# Designing a minibinder against a Ramlibacter response regulator

The target is a DNA-binding response regulator from an unclassified Ramlibacter, and the sequence here may be just one domain of it.

Target sequence: MAAAGLPAHAAQVSIRIALVDDHTQFRNYLADVLSRQPGLSVVMQAADGVAAAHALNALPPGGLPDVVLMDVDMPRGGGIAATRRIAREHVGLRIIALSMHDDPRLCDAMREAGACAHVLKSEPLPVLLAAVRGSAI

Its site includes a helical face bearing Q25, F26, Y29, D32, V33 and R36, and a loop from K121 to P124 that leads into L125 and L128. The binder is a helical protein of 65 residues.

Starting binder: MSEVDNLSITDKFEIYKLLKEAKANSDDYIDAAIPARKYMKENGMDVNDPKVFDEIKEAVEEFLR

Co-folded model of the target and the binder:
């Protein structure tokens, strides 16, 4: 007997990704790459944290992504602020930080805001895929 | 395995942009080879071997499909 509200995507064993990054060409590229991976789909894209939070709140019940990839390189701490808001508004939603440079203070800030993992854009794609799939890094 | 698998996400993105721009201007990926090889050389990749470039191009084209 299925519980009310069981997500429809569970039947596909598909990980649904929301991608938040203010660099439009990079965001479109990464969405395309991720959508080609077995068992992954990009279901939402946003250019900033405010837009991301609004889009998540507008989704129907059971329509939430399984994971949010959050660009930390957005100016003025926009990725940190967005992570804190989204984590508070959607308890249990996995948020993975994606950043250009290894900065332990940034990593700590994102973890404190609610991110569960941190991946560098300078790392190979398999590292990001492992984080998305929930594998230990 | 191959050096293509070790490319960073950002390096793959830059090569993708250069190849996409060349395709938009012509159907000949050879014209795109010059700027892509320059980018690869500037980032420490060995581009003197045409086989290395062809491997990178094929990997990037797989993502473009």
């Amino acid at each position: 007997m299925a519980a009310a509200g069981l997500p429809a995507h569970a039947a596909q064993v598909s990980i649904r990704i929301a991608l938040v990054d203010d660099h439009t060409q990079f965001r479109n590229y990464l969405a395309d790459v991720l959508s080609r991976q077995p068992g992954l789909s990009v279901v939402m894209q946003a250019a900033d944290g405010v837009a991301a939070a609004h889009a998540l709140n507008a989704l129907p019940p059971g329509g939430l992504p399984d994971v949010v990839l959050m660009d930390v390189d957005m100016p003025r701490g926009g990725g940190i602020a967005a992570t804190r808001r989204i984590a508070r508004e959607h308890v249990g939603l996995r948020i993975i930080a994606l950043s250009m440079h290894d900065d332990p203070r940034l990593c700590d800030a994102m973890r404190e805001a609610g991110a569960c993992a941190h991946v560098l854009k300078s790392e190979p794609l398999p590292v990001l895929l492992a984080a998305v799939r929930g594998s230990a890094i | 395995m191959s050096e293509v698998d070790n490319l960073s996400i950002t390096d793959k993105f830059e090569i993708y942009k250069l190849l996409k721009e060349a395709k938009a201007n012509s159907d000949d990926y050879i014209d795109a080879a010059i700027p892509a090889r320059k980018y690869m050389k500037e980032n420490g990749m060995d581009v003197n071997d045409p086989k290395v470039f062809d491997e990178i191009k094929e990997a990037v084209e797989e993502f473009l499909r």

Structures and binding changes alike come from computer predictions, not lab measurements. Each round makes substitutions in the parent sequence, meaning the best binder so far, and is compared with it.

## Helix 1 and the binder's tail

Round 1 tries I9R/R65Q, which is predicted to perform worse than the parent sequence. Binder I9 packs against target F26, K121, L125 and L128, while the backbone of binder R65 hydrogen bonds to target R36. The variant has no reliable pose. Placing a charge among hydrophobic side chains is a plausible cause, though the two substitutions are not separated here.

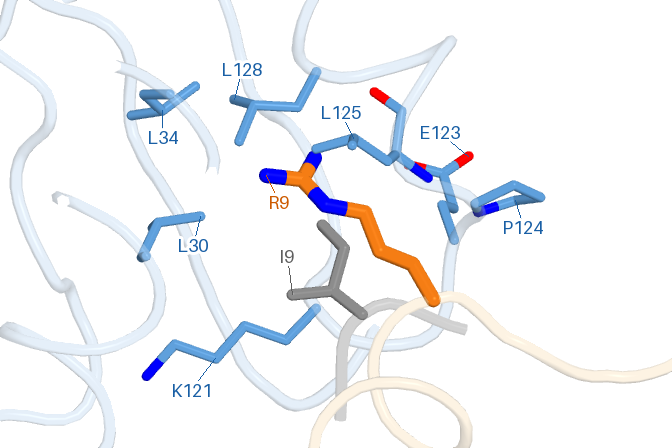
I9R laid onto the parent's pose near target K121, L125 and L128, with the old side chain gray, the new one orange and target residues blue. Only one of the repeated predictions is pictured each time, with dashes for its possible hydrogen bonds; some don't hold up in repeat predictions, and the text doesn't count them.

In round 2, K17R pushes predicted binding neither up nor down. Both side chains are long and positive, and both only graze target Q25.

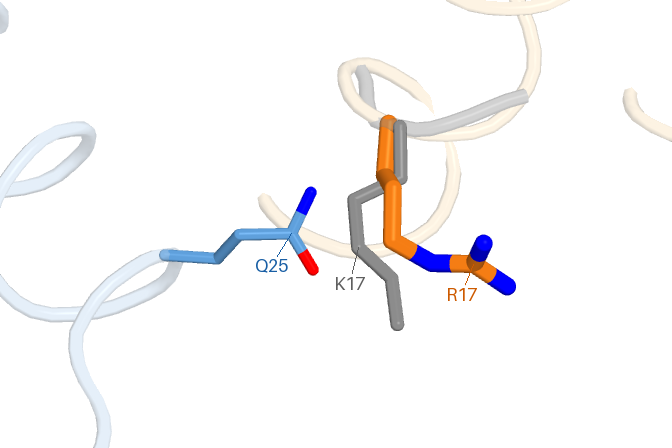
K17R beside target Q25.

Round 3 brings E3A/K12Q/D27E, with computed binding essentially unaltered. Binder Q12 hydrogen bonds to target Y29, which K12 only brushed, while positions 3 and 27 make no lasting contact. An added hydrogen bond need not improve a design.

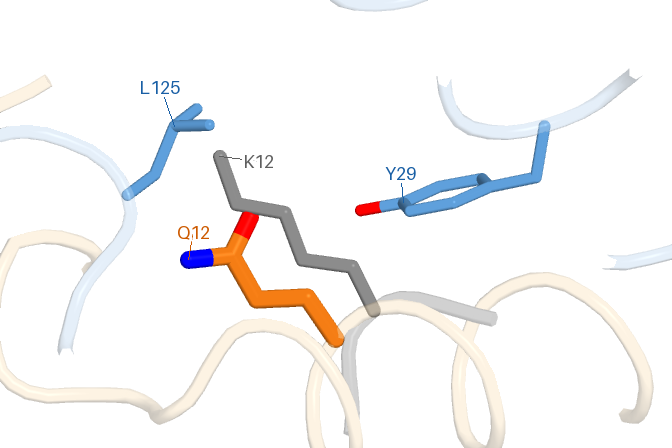
K12Q near target Y29 and L125, with the old binder laid onto the new pose.

Round 4's F63W variant is modelled on par with the parent sequence. In helix 3, binder F63 makes a backbone hydrogen bond to target R36, whereas W63 packs on target Y29. One contact may simply offset the other.

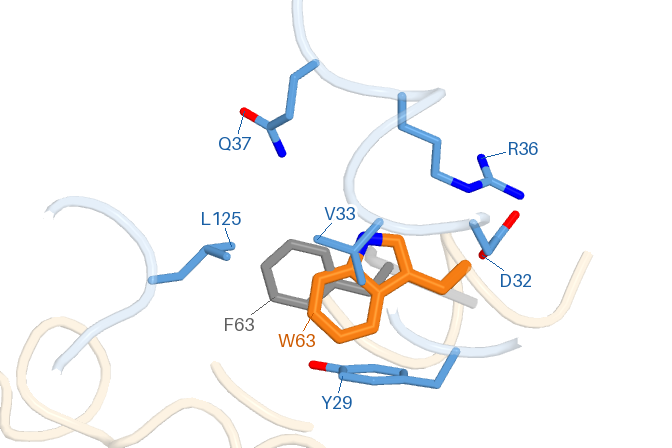
F63W among target Y29, V33 and R36.

## Around target Y29

In round 5, D5L/Y16W/D28G pushes predicted binding upward. Binder Y16 rests on target Y29, and the larger W16 reaches target Q25 as well. Position 5 loses its faint contact with target P124 and P126, and position 28 stays off the interface. The broader ring is an appealing explanation, but removing two negative charges could also matter. All three substitutions enter the parent sequence.

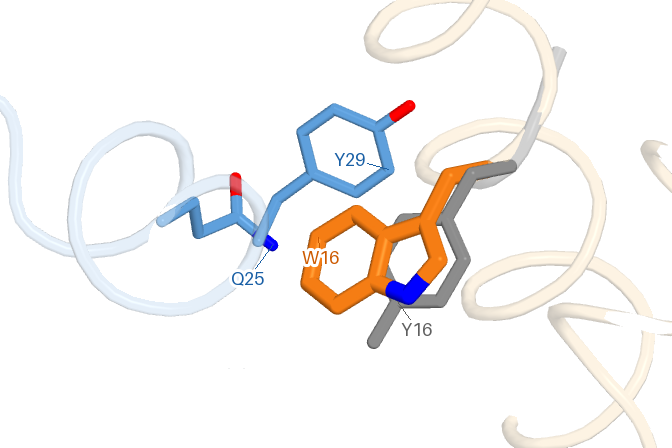
Y16W with target Q25 and Y29.

For round 6's K12Y/K17S/R65N, computed binding is weaker. In the parent sequence, binder K12 packs on target Y29, K17 grazes target Q25, and R65 lies against the similarly charged target R36. The variant cannot be placed confidently, so the contacts do not identify a cause.

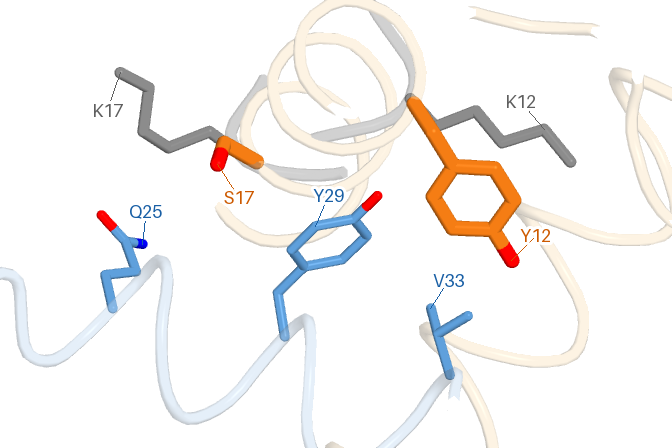
K12Y and K17S near target Q25, Y29 and V33.

Round 7's I9L/R65Q is predicted to match the parent sequence. Binder L9 keeps the packing on target K121, L125 and L128, loses F26, and adds backbone hydrogen bonds to Y29 and K121. Binder Q65 hydrogen bonds to target R36 through its backbone, while W16 loses target Q25. Neither substitution is kept, but tolerance of R65Q here points toward I9R as the problem in round 1.

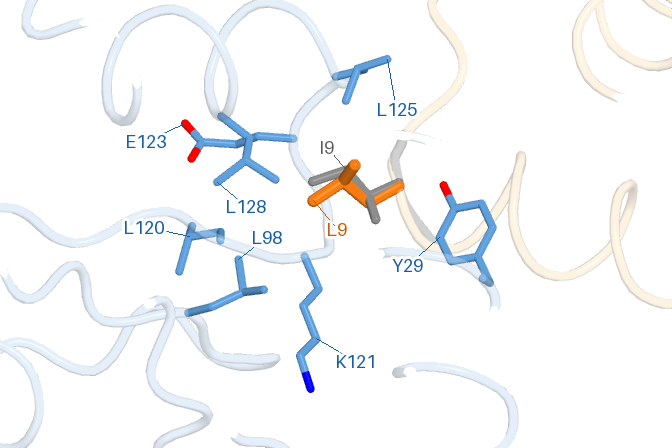
I9L among target Y29, K121, L125 and L128.

In round 8, F13M/K17E/R65Q drives predicted binding sharply downward. Binder F13 nestles among target H23, Q25, F26 and Y29, whereas K17 and R65 have more peripheral contacts. No dependable pose emerges for the variant. Flexible methionine may be a poor replacement for a flat ring in such aromatic surroundings.

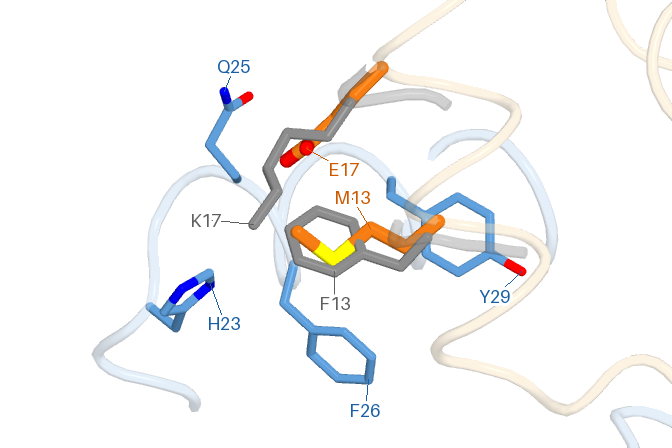
F13M and K17E near target H23, Q25, F26 and Y29.

Round 9 tests K17E alone, and computed binding is tighter. Binder E17 gives up even the light touch on target Q25. Elsewhere, binder R65 gains a backbone hydrogen bond to target R36, and their positive charges are no longer close. The local contacts do not explain the gain, which may be indirect. K17E is carried forward, leaving F13M the main suspect in round 8.

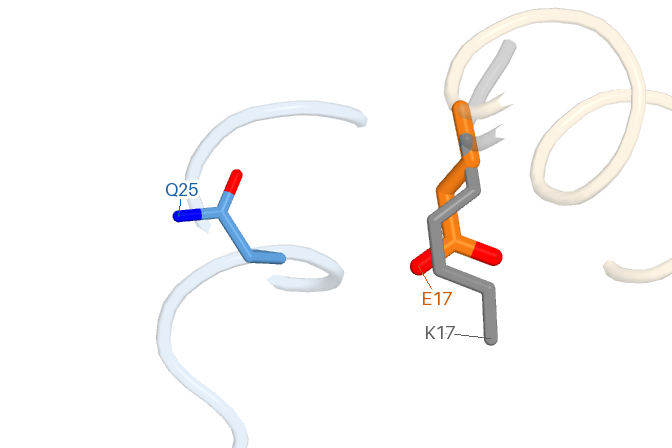
K17E beside target Q25.

Round 10's K12E/I34G/A59L is predicted to outperform the parent sequence. Binder E12 retains lysine's packing on target Y29 and adds a hydrogen bond, for which a carboxylate and a tyrosine hydroxyl are well matched. Positions 34 and 59 have no steady target contact. Binder I9 gains packing on target P124 but loses a backbone hydrogen bond to Y29, T10 loses a hydrogen bond to the target K121 backbone, and W16 loses target Q25. All three substitutions are kept, with the credit undivided.

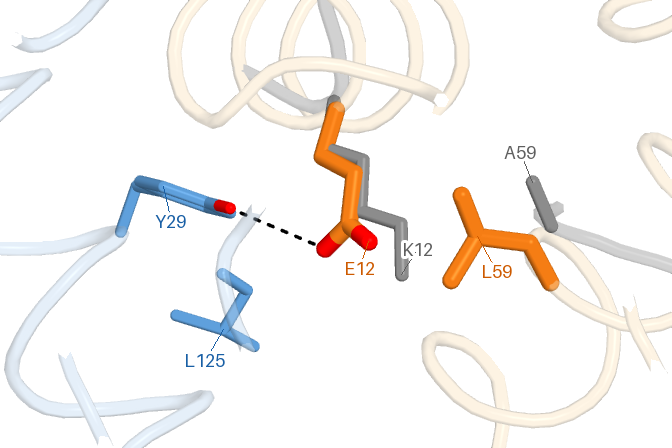
K12E and A59L near target Y29 and L125.

## The binder's opening loop and helix 1

In round 11, L7V sends predicted binding steeply downward. Binder L7 only skims target P124 and L125, and V7 skims P124 alone, too small a difference to explain the result. Valine branches closer to the backbone and might disturb the loop leading into helix 1.

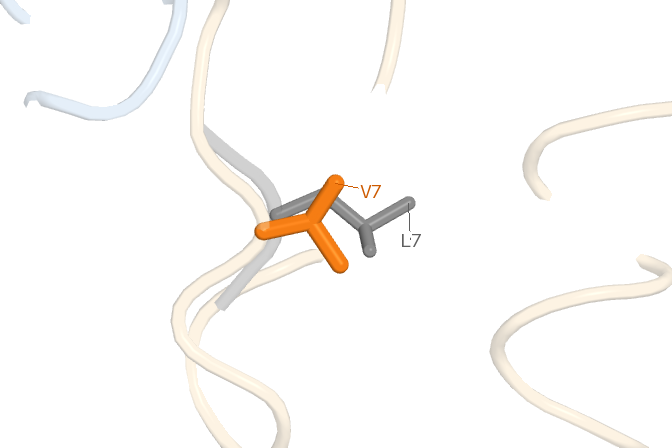
L7V, with no target residue close enough to be drawn.

Round 12 tries E12G, for which computed binding is weaker. Without a side chain, binder position 12 loses its hydrogen bond and packing with target Y29. Binder I9 also loses target P124 and L125, and F63 loses its bond to target R36. New contacts from I9 to target Y29 and from W16 to target Q25 do not appear to compensate. This single substitution suggests that the glutamate matters, although glycine may also destabilize the helix.

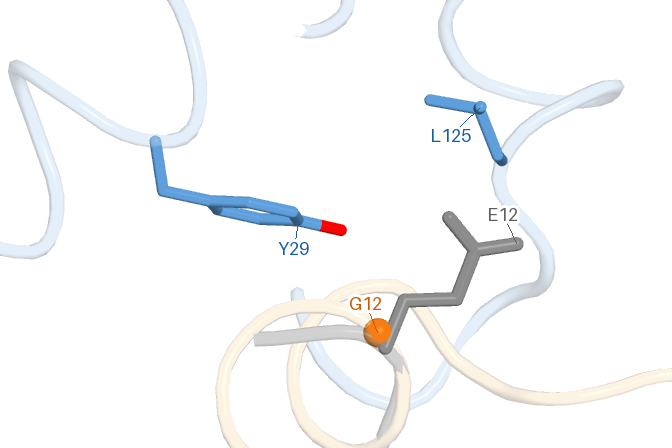
E12G near target Y29 and L125.

Round 13's I9L/L19A is modelled as a better binder than the parent sequence. Binder L9 holds the backbone hydrogen bonds with target K121 and E123 and the packing on K121, L125 and L128, but gives up F26 and P124. Position 19 makes no steady contact either way. Nearby, binder K20 gains a salt bridge with target D32, while F63 loses its backbone bond to target R36. Both substitutions are kept. Since I9L brought no gain in round 7's combination, L19A or the changed background may contribute.

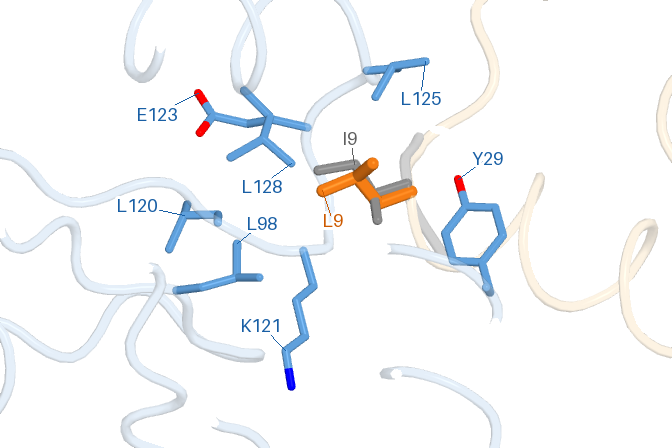
I9L with target Y29, K121, E123, L125 and L128.

## Beside target P124 and R36

In round 14, N6R/L7M/A33G leaves predicted binding about where it was. Binder position 6 still grazes target P124, M7 lightly touches target E123, P124 and L125, and position 33 stays clear. Methionine, like leucine, is hydrophobic and unbranched next to the backbone, which may be why it is tolerated.

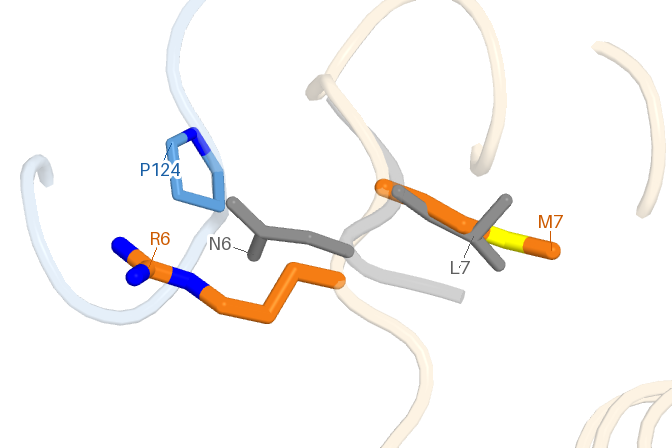
L7M and N6R near target P124.

For round 15's N6E/L7Y/S8M, computed binding is much weaker. Binder S8 packs on target S122, while N6 and L7 sit loosely by target P124. The variant has no trustworthy pose. Larger side chains may crowd the meeting of the two loops, but no single substitution can be blamed.

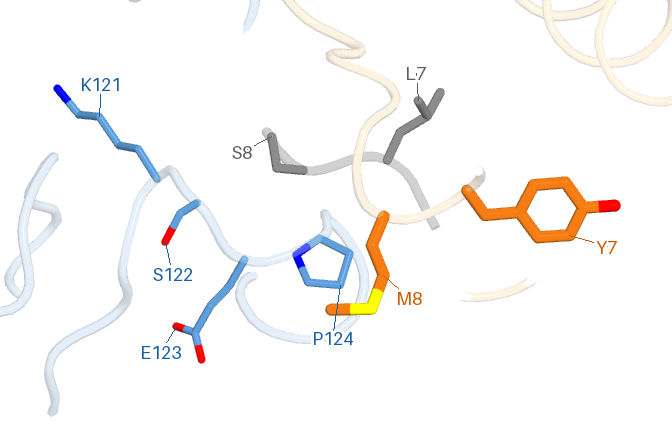
S8M and L7Y laid onto the parent's pose beside target K121, S122, E123 and P124.

Round 16's L7S/K20R/E62I is predicted to perform far worse than the parent sequence, and its pose is uncertain. It alters binder L7, the K20 that pairs with target D32, and the E62 whose backbone bonds to target R36. Given round 11, losing leucine is one candidate cause. Removing a negative charge near target R36 is another.

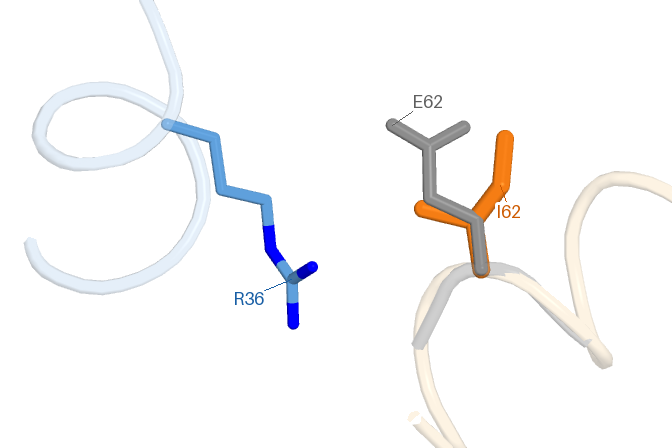
E62I laid onto the parent's pose beside target R36.

In round 17, N6R/R65Q makes no real difference to predicted binding. Binder positions 6 and 65 only brush target P124 and R36, respectively, before and after, which fits their tolerance of these substitutions.

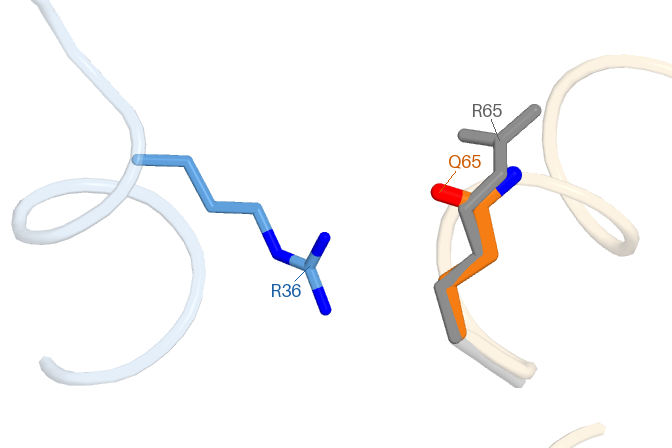
R65Q beside target R36.

## What this target wants from a binder

The best design comes from round 13 and carries D5L/I9L/K12E/Y16W/K17E/L19A/D28G/I34G/A59L. It is predicted to bind far better than the starting binder, with a confidently modelled interface.

Final binder: MSEVLNLSLTDEFEIWELAKEAKANSDGYIDAAGPARKYMKENGMDVNDPKVFDEIKELVEEFLR

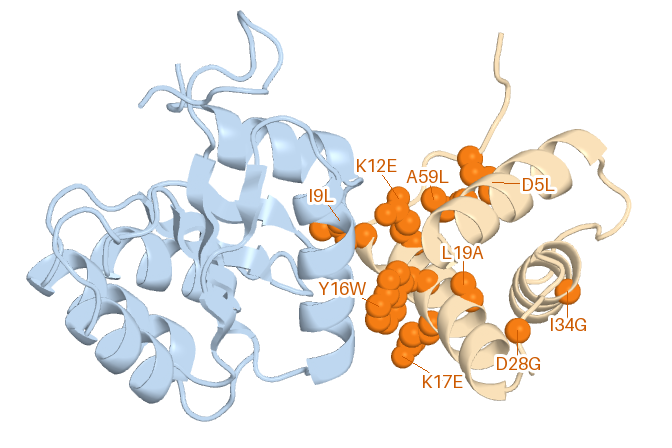
The final complex, with the target pale blue, the binder pale orange and side chains that differ from the start as orange spheres.

The predictions favor an interface carried by binder helix 1. At its start, leucine or isoleucine at position 9 packs on target L125 and L128, while the backbones of positions 9 and 10 hydrogen bond to the target loop. Binder T10 packs on target M100 and K121, and the small S8 sits against target S122.

Farther along, they favor glutamate at 12 to hydrogen bond with target Y29, phenylalanine at 13 among the target's rings, and a large aromatic at 16. In the final design, binder W16 packs on target N28 and Y29 and hydrogen bonds to D32, which also pairs with binder K20. Glutamate is preferred at 17 despite making no steady contact. From helix 3, the E62 backbone bonds to target R36, and F63 packs on target V33.

The predictions argue most directly against valine at binder position 7, where leucine or methionine is accepted, and against glycine at 12. Evidence from combined substitutions also cautions against a charge at 9, loss of the ring at 13, and added bulk at 7 and 8.